# Designing a helical minibinder against a DUF559 domain

Our target is a bacterial DUF559 domain-containing protein; the sequence used here may be one domain of it.

Target sequence: MKSELERRFLQHLYETGRRLPDQAQPLLPDYPARPDFYYEEARACVFCDGPVHDQPEVRAEDDRVRGDLRDLGYRMIVIRYDQDLEEQTQKYADVFG

The site has three parts. One is the target's first helix, with Leu10, Leu13 and Tyr14. The next is a long stretch from Gly17 to Arg34, rich in proline and leucine, with Asp22, Asp30 and Arg34 adding charge. The last is a later helix that presents Glu61, Arg64, Val65 and Asp68.

The binder is an 89-residue minibinder made of four helices.

Starting binder: MSERERRKRRAARLLRVMDEASRAGPRYYEAMREGRRRERAYADSLPEEERRVFHARVRALVNANPGLSDEEKLRVKNAYYDELLAELR

The two are predicted to dock like this:
Amino acid sequence: MKSELERRFLQHLYETGRRLPDQAQPLLPDYPARPDFYYEEARACVFCDGPVHDQPEVRAEDDRVRGDLRDLGYRMIVIRYDQDLEEQTQKYADVFG
Amino acid sequence: MSERERRKRRAARLLRVMDEASRAGPRYYEAMREGRRRERAYADSLPEEERRVFHARVRALVNANPGLSDEEKLRVKNAYYDELLAELR
């Protein structure tokens, strides 16, 4: 089941005048993964984690994927459903503006 | 065209892409998981320096096929991973 968090996050970026992603849901060229958003200049992958990502098997796969992507030189930004969107956005102002 | 209008069009385009991506079926996600399994199996056999070359070659393979759908790109990657894994035997 797909989370609505990624739509809420994109809406938040738009409404608050922040930098929009270059791509949504791209299949990465050098790794078989699909981040929710991608910022080219920062080489940043954004993952929006809804409650399903608290399940142990999902979390284990997330950890493997995100570790692999870091090894490839991608920056990882995780936006969680249970934290304030503006606080999370402000944390990465160098990417989101 | 104004900056505000460009932002609005970009946001709308991103939402449309997300809508289409939400229609991906379980075969697509299975292909991604299988790709990650194969990628790990091969990459783990390589020194770090060679991993960089390997990932650059995968990137080049995908970029040589810009007209393919995402599912087709996964199939191309998986075929390449299978070829590489066969060479390890």

Its helix 1 lies along the target's first helix and residues 20 to 24. Helix 2 spans Tyr31 to Arg34 and the later helix, while helices 3 and 4 cover Leu27 to Asp30. Structures and outcomes alike come from a prediction model; nothing here is measured in an assay. Each design is compared with the best one so far, which I call the reference.

## Glutamate in place of Arg40

Arg40 sits on binder helix 2. It forms salt bridges with target Glu61 and Asp68, and lies against target Arg64 despite the like charge. The change puts glutamate there.

The modelled interface deteriorates severely, and the reference stays. The model no longer settles on a way for the two proteins to dock. A likely reason is charge: glutamate would face two target acids that arginine had paired with.

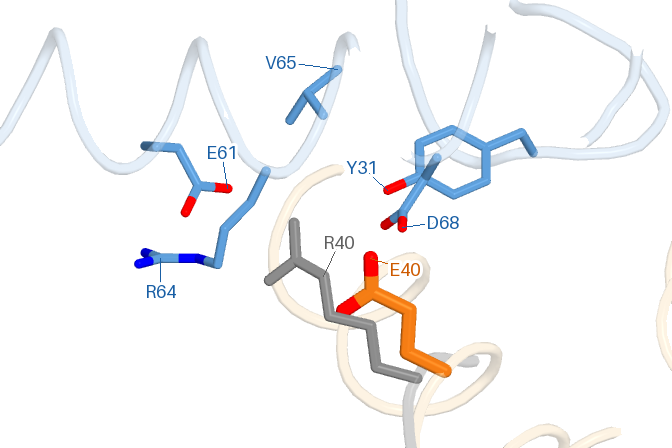
Glutamate in place of binder Arg40, laid onto the earlier pose, near target Tyr31, Glu61, Arg64, Val65 and Asp68; the old side chain is gray, the new one orange and the target's residues blue. Here and below, any dashes link polar atoms that lie close in one sampled model; the description keeps to bonds found in a majority of the models.

## Threonine in place of Lys8, proline in place of Val58

Lys8, on helix 1, only grazes target Tyr14. Val58, in the middle of helix 3, rests against target Asp30. Both change at once.

This design is far inferior by the score, so the reference is kept. Again no reliable docked arrangement emerges. Proline tends to disrupt a helix when placed mid-way along it, which makes it the likelier culprit, but the two changes are not separated.

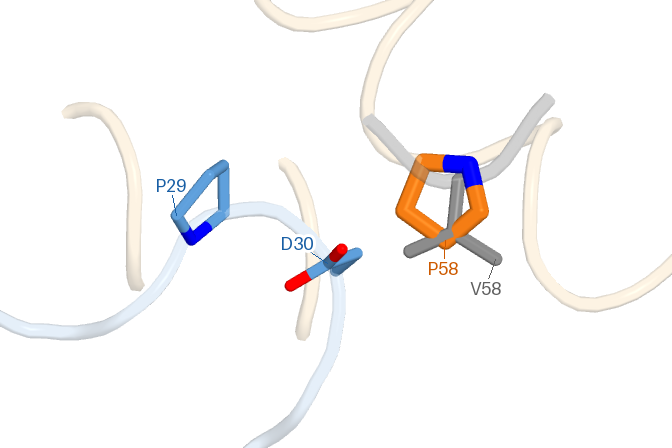
Proline in place of binder Val58, laid onto the earlier pose, near target Pro29 and Asp30.

## Alanine in place of Val17, leucine in place of Ala24, leucine in place of Met32

Val17, on helix 1, touches target Ala24. The binder's own Ala24, in the loop after that helix, skims target Arg34. Met32, on helix 2, covers target Leu27, Pro32, Ala33 and Arg34.

The design comes out ahead in the prediction and becomes the new reference. Curiously, the changed positions gain nothing themselves: Ala17 makes lighter contact, Leu24 still skims Arg34, and Leu32 keeps only Pro32 and Arg34. Elsewhere, binder Asp44 gains a salt bridge with target Arg64, and binder Glu39 and Tyr81 now meet target Pro32. The contacts don't say which change matters.

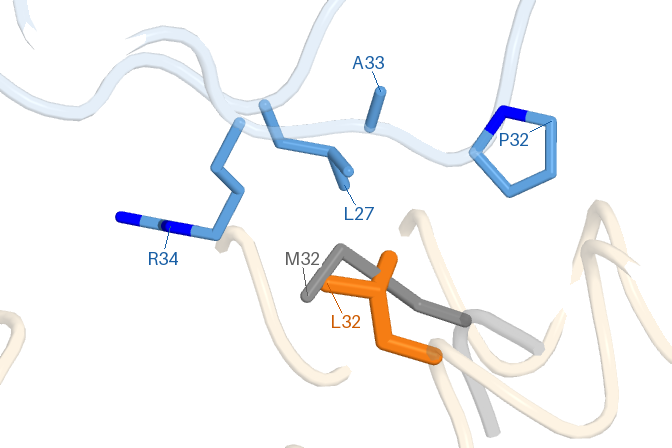
Leucine in place of binder Met32, near target Leu27, Pro32, Ala33 and Arg34.

## Isoleucine in place of Lys77

Lys77 is on helix 4. Its side chain hydrogen-bonds to the backbone of target Leu28 and Tyr31, and it rests against target Pro29.

Isoleucine is expected to enhance affinity, and this design becomes the reference. Yet Ile77 only brushes target Leu27, and the hydrogen bonds are gone. On helix 2, Arg40 switches its salt bridge from target Glu61 to Asp68, and Arg36 regains contact with Val65. One possible reason is that a nonpolar side chain suits this largely nonpolar stretch better than a charged one, though the contacts at 77 don't show it directly.

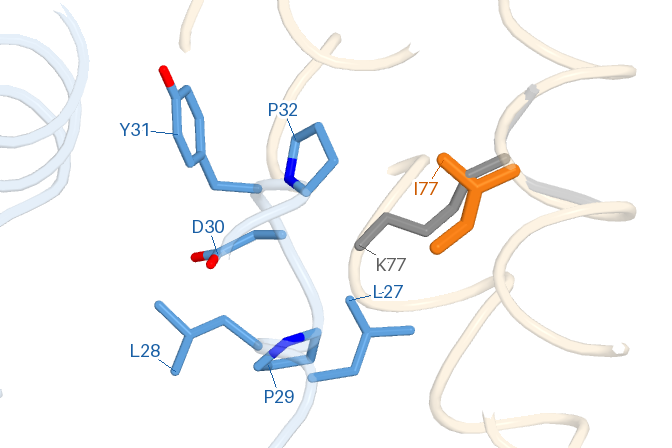
Isoleucine in place of binder Lys77, near target Leu27, Leu28, Pro29, Asp30, Tyr31 and Pro32.

## Phenylalanine in place of Leu14, lysine in place of Arg40, glutamate in place of Lys73

Leu14, on helix 1, nestles among target Leu10, Pro21, Gln23 and Ala24. Arg40 holds its salt bridge with target Asp68 and lies against Arg64. Lys73, on helix 4, lightly touches target Leu27.

The combination is expected to be a much weaker binder, and the reference stands. No dependable docking is predicted. Phenylalanine may be too large for the space leucine fills, but with three changes together the blame can't be assigned.

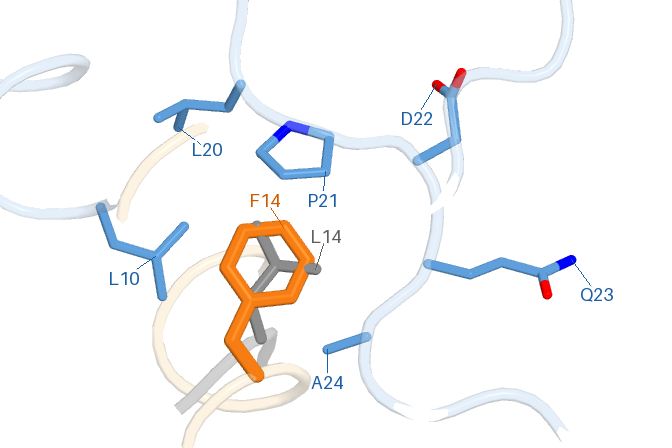
Phenylalanine in place of binder Leu14, near target Leu10, Leu20, Pro21, Asp22, Gln23 and Ala24.

## Glutamine in place of Asp70

Asp70, at the start of helix 4, forms a salt bridge with target Arg34. Glutamine removes the charge.

By the score the two are level, so the reference does not move. Gln70's side chain hydrogen-bonds to the backbone of target Gln25 and lies against Leu27. Binder Tyr29 takes over from Tyr28 in hydrogen bonding to target Arg34. The new polar contact perhaps makes up for the lost salt bridge.

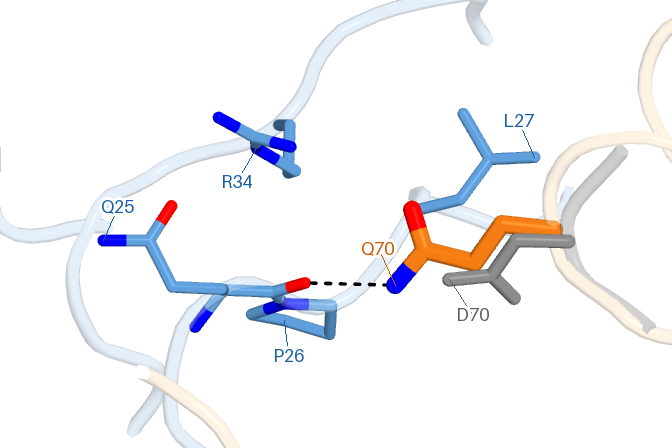
Glutamine in place of binder Asp70, near target Gln25, Pro26, Leu27 and Arg34.

## Arginine in place of Val58, tyrosine in place of Val62

Both valines are on helix 3. In the reference, Val58 skims target Pro29 and Asp30, while Val62 rests against Pro29.

This design falls behind in the prediction and is not carried forward. That is worth a pause, because local contact increases. Arg58 reaches target Asp30, Tyr31 and Pro32; Tyr62 touches Leu27 and Pro29, and its side chain hydrogen-bonds to the backbone of Leu27. The contacts don't explain the loss, and they remind us that more contact is not always better.

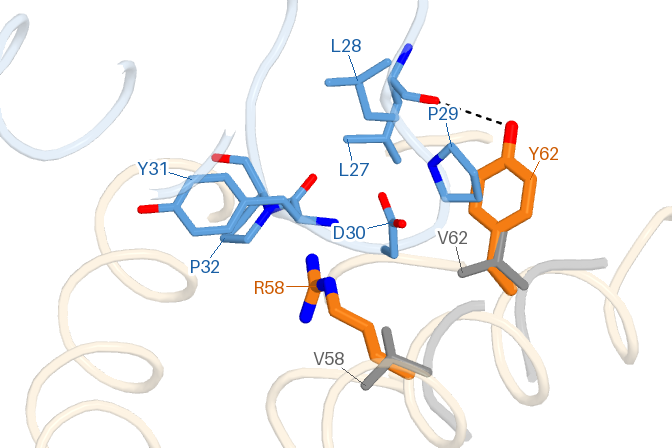
Arginine in place of binder Val58 and tyrosine in place of Val62, near target Leu27, Leu28, Pro29, Asp30, Tyr31 and Pro32.

## Glutamine in place of Glu39

Glu39, on helix 2, lies against target Tyr31 and Pro32, with its negative charge close to that of target Asp68.

Expected affinity is essentially unchanged, and the reference remains. Gln39 keeps both neighbors and sheds the like-charge clash, while binder Arg40 adds a salt bridge with target Glu61. The repulsion probably costs little in the first place.

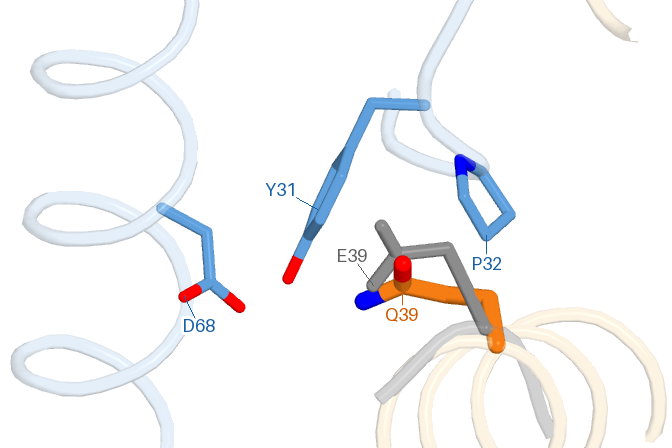
Glutamine in place of binder Glu39, near target Tyr31, Pro32 and Asp68.

## Glutamine in place of Asp70, methionine in place of Ile77

Here the Asp70 change returns with a partner. Asp70 again holds target Arg34 by a salt bridge; Ile77 only brushes target Leu27.

The pair is superior by the score and becomes the reference. Gln70 makes the same contacts as before, and Met77 now lies against target Pro29 and Pro32. Since glutamine alone left this same reference level, the gain probably comes from methionine, or from the two together. Methionine's longer nonpolar side chain may simply reach the prolines better.

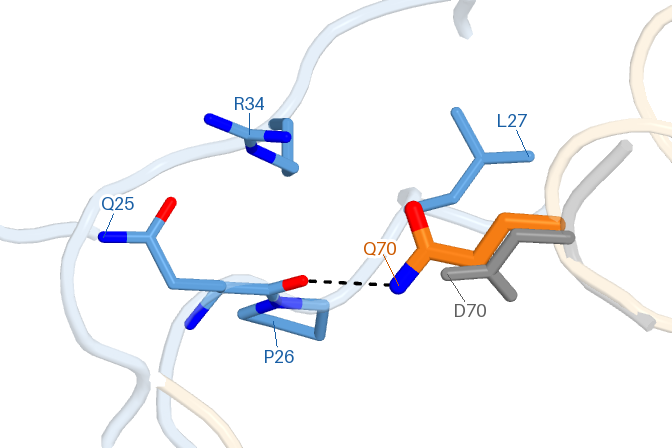
Glutamine in place of binder Asp70, near target Gln25, Pro26, Leu27 and Arg34.

## Serine in place of Arg40

In the current reference, Arg40 forms a salt bridge with target Glu61 and lies against target Arg64, whose charge is like its own.

The modelled interface holds steady, and the reference is retained. Ser40 merely grazes Arg64, and binder Arg36 loses its side chain's hydrogen bond to the backbone of target Pro32. Losing the salt bridge may be offset by losing the repulsion from Arg64. A neutral residue seems tolerable here, where a negative one was not in the earlier reference.

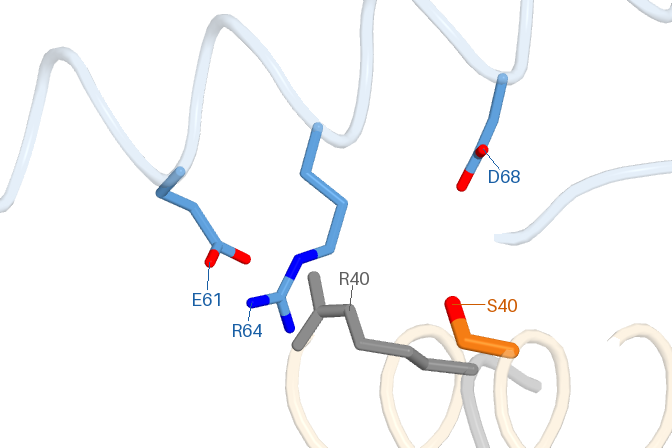
Serine in place of binder Arg40, near target Glu61, Arg64 and Asp68.

## Glutamate in place of Ala21, valine in place of Gly35, tryptophan in place of Arg59

Ala21, on helix 1, rests against target Gln25. Gly35, on helix 2, skims target Pro32. Arg59, on helix 3, covers target Pro29 and Asp30 and forms a salt bridge with Asp30, with target Arg43 nearby.

A large drop in expected affinity follows, and the reference stays in place. Glu21 still meets Gln25, Val35 sits more fully against Pro32, and Trp59 keeps Pro29 and Asp30 but not the salt bridge. That lost charge pairing is a plausible part of the cost, though the three changes can't be told apart.

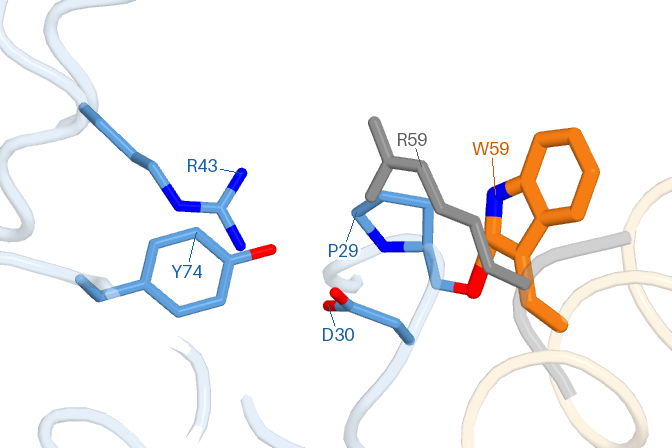
Tryptophan in place of binder Arg59, near target Pro29, Asp30, Arg43 and Tyr74.

## Glycine in place of Arg10, tyrosine in place of Arg36

Arg10, on helix 1, lies against target Leu20 and forms a salt bridge with Asp22. Arg36, on helix 2, touches target Pro32 and Val65, and its side chain hydrogen-bonds to the backbone of Pro32.

The design is expected to be a weaker binder and is set aside. Gly10 only skims Leu20. Tyr36 sits against Pro32 and Ala33, and binder Leu32 loses its contact with Pro32. Both arginines give up polar interactions, which probably contributes, but their shares are unknown.

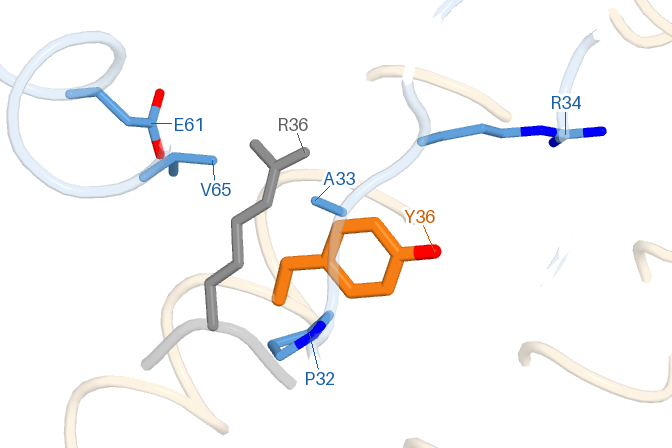
Tyrosine in place of binder Arg36, near target Pro32, Ala33, Arg34, Glu61 and Val65.

## Leucine in place of Met77

Met77, on helix 4, lies against target Pro29 and Pro32. Leucine is also nonpolar, but shorter.

The modelled interface deteriorates, so methionine stays in the reference. Leu77 makes no lasting contact with the target. This is a single change, so the comparison is clean: leucine probably falls short of the prolines that methionine reaches.

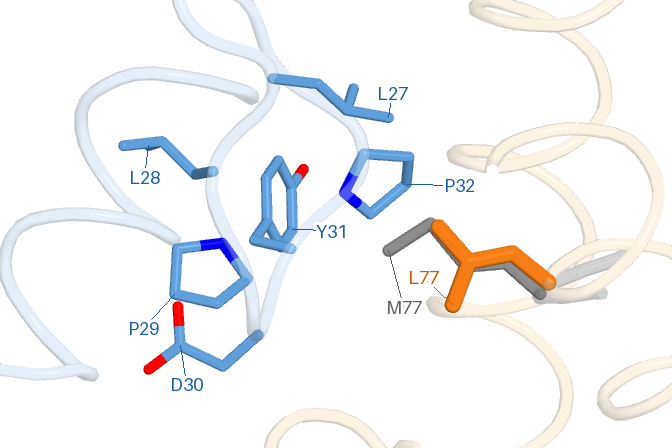
Leucine in place of binder Met77, near target Leu27, Leu28, Pro29, Asp30, Tyr31 and Pro32.

## Tyrosine in place of Asp44

Asp44, toward the end of helix 2, forms a salt bridge with target Arg64.

The prediction shows no real difference, and the reference carries on. Tyr44 only grazes target Asp68, while binder Leu32 picks up contact with target Ala33. The salt bridge is apparently worth little in this setting.

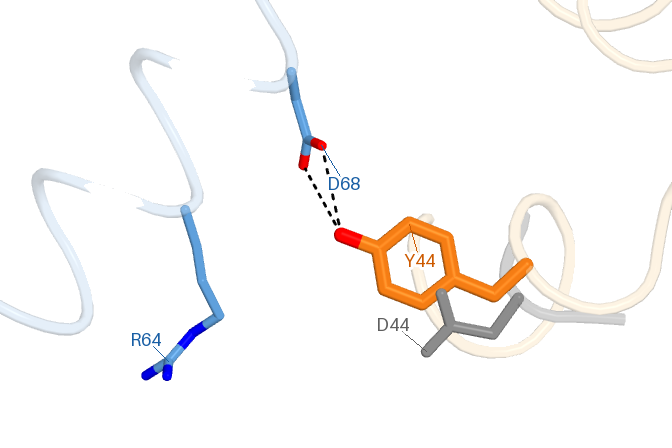
Tyrosine in place of binder Asp44, near target Arg64 and Asp68.

## Asparagine in place of Arg7

Arg7, on helix 1, looks busy. Its side chain hydrogen-bonds to the backbone of target Leu13, Tyr14 and Arg18, and it lies against Tyr14, Gly17 and Leu20.

Nevertheless, the score barely registers the change, and the reference is kept. Asn7 just skims Tyr14 and Leu20. The contacts alone would suggest a loss, so they don't explain why the design holds level.

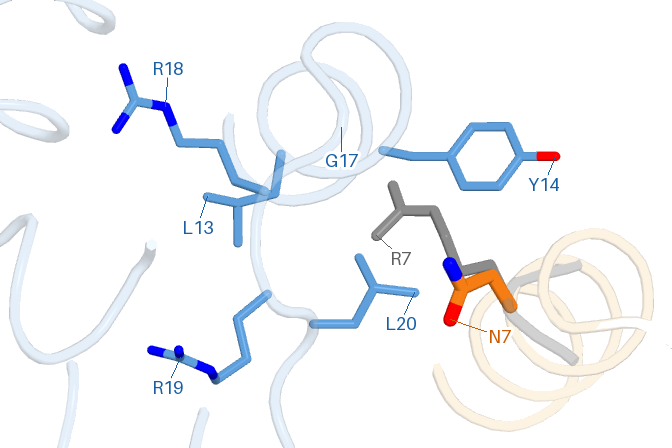
Asparagine in place of binder Arg7, near target Leu13, Tyr14, Gly17, Arg18, Arg19 and Leu20.

## Serine in place of Glu39

Glu39 still rests against target Tyr31 and Pro32, near the like charge of Asp68. Serine is smaller as well as neutral.

Neither design pulls ahead, and the reference is unchanged. Ser39 barely reaches Tyr31 and Pro32, but binder Arg36 moves against Tyr31, while binder Leu74 loses target Leu27. As with glutamine, removing the charge seems to matter little.

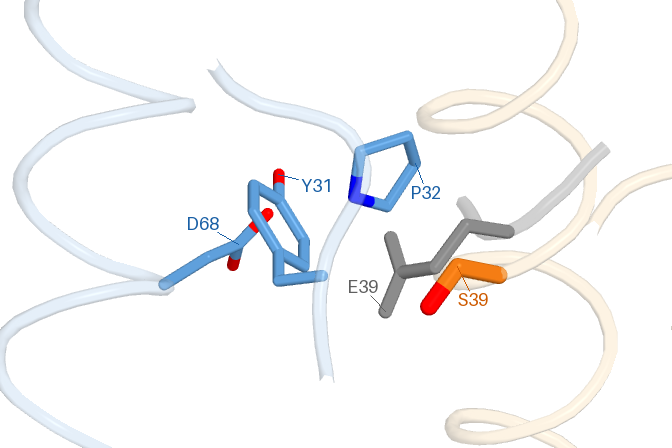
Serine in place of binder Glu39, near target Tyr31, Pro32 and Asp68.

## Isoleucine in place of Leu14, phenylalanine in place of Val58

Leu14 fills the space between target Leu10, Pro21, Gln23 and Ala24. Val58 rests against target Asp30.

The design lands far behind in the prediction, and the reference survives. Ile14 keeps Leu10 and Pro21 and adds Phe37, but loses Gln23 and Ala24. Phe58 gains Pro29 and Tyr31. Binder Arg13 also loses its side chain's hydrogen bond to the backbone of target Asp22. Isoleucine's different shape may fit less well, though Phe58 could equally be at fault.

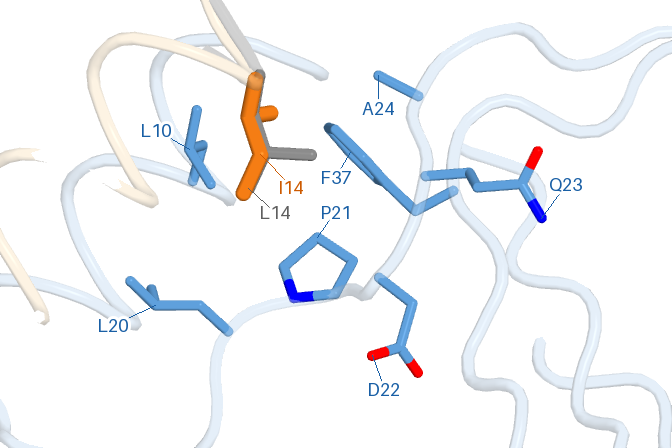
Isoleucine in place of binder Leu14, near target Leu10, Leu20, Pro21, Asp22, Gln23, Ala24 and Phe37.

## Tryptophan in place of Arg7, isoleucine in place of Leu74

Arg7 makes the hydrogen bonds and contacts described above. Leu74, on helix 4, rests against target Leu27.

Together these changes are expected to reduce affinity, and the reference stands. Trp7 spreads over Leu13, Tyr14, Gly17, Arg18 and Leu20, while binder Ala11 and Leu15 lose their contacts with target Tyr14 and Leu10. Ile74 trades Leu27 for Pro32. Since asparagine was tolerated at 7, losing arginine's hydrogen bonds is unlikely to be the whole story; tryptophan's bulk or the change at 74 may matter more.

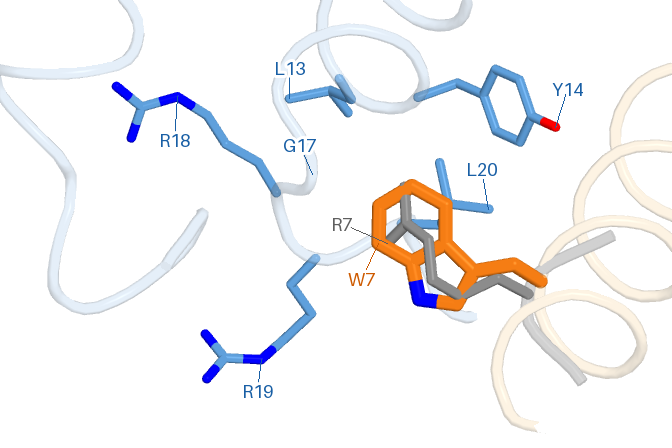
Tryptophan in place of binder Arg7, near target Leu13, Tyr14, Gly17, Arg18, Arg19 and Leu20.

## The best design

The overall best is the design that introduced Gln70 and Met77 together. It also carries Ala17, Leu24 and Leu32, and is predicted to be far superior to the starting binder.

Final binder: MSERERRKRRAARLLRAMDEASRLGPRYYEALREGRRRERAYADSLPEEERRVFHARVRALVNANPGLSQEEKLRVMNAYYDELLAELR

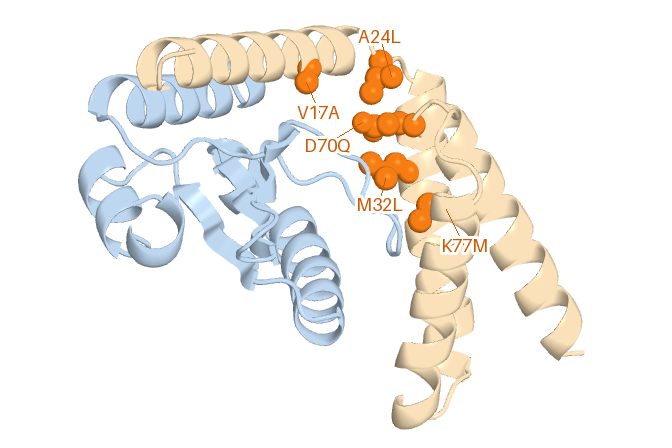
The whole final complex, with the target pale blue, the binder pale orange and the side chains that differ from the start shown as orange spheres.

## What this target wants from a binder

The predictions favor a nonpolar side chain at position 77, facing the target's Pro29 to Pro32 stretch. This is the best-supported lesson: isoleucine beats lysine and methionine beats leucine, each as a single change. Methionine's advantage over isoleucine is likely too, although it arrived alongside Gln70.

On helix 1, keep Leu14 against target Leu10, Pro21, Gln23 and Ala24. Phenylalanine and isoleucine both appear in designs that fall far behind, though always with other changes. On helix 3, keep a small nonpolar residue at 58: proline, arginine and phenylalanine all sit in losing designs, again never alone. Arg59, which pairs with target Asp30, and Arg10 and Arg36 also look worth keeping, with the same doubt.

At position 40, avoid negative charge beside target Glu61 and Asp68. Arginine works, and serine does as well in the later reference. Positions 39 and 44 are forgiving, and so is 70, where glutamine matches aspartate. Position 7 accepts asparagine, but tryptophan there remains suspect.

Finally, don't judge a change by contact alone. Larger side chains at 58, 62 and 7 touch more of the target in designs that still lose, while asparagine at 7 touches less and holds level. What the predictions favor here is a close nonpolar fit, with charges placed to complement the target's own.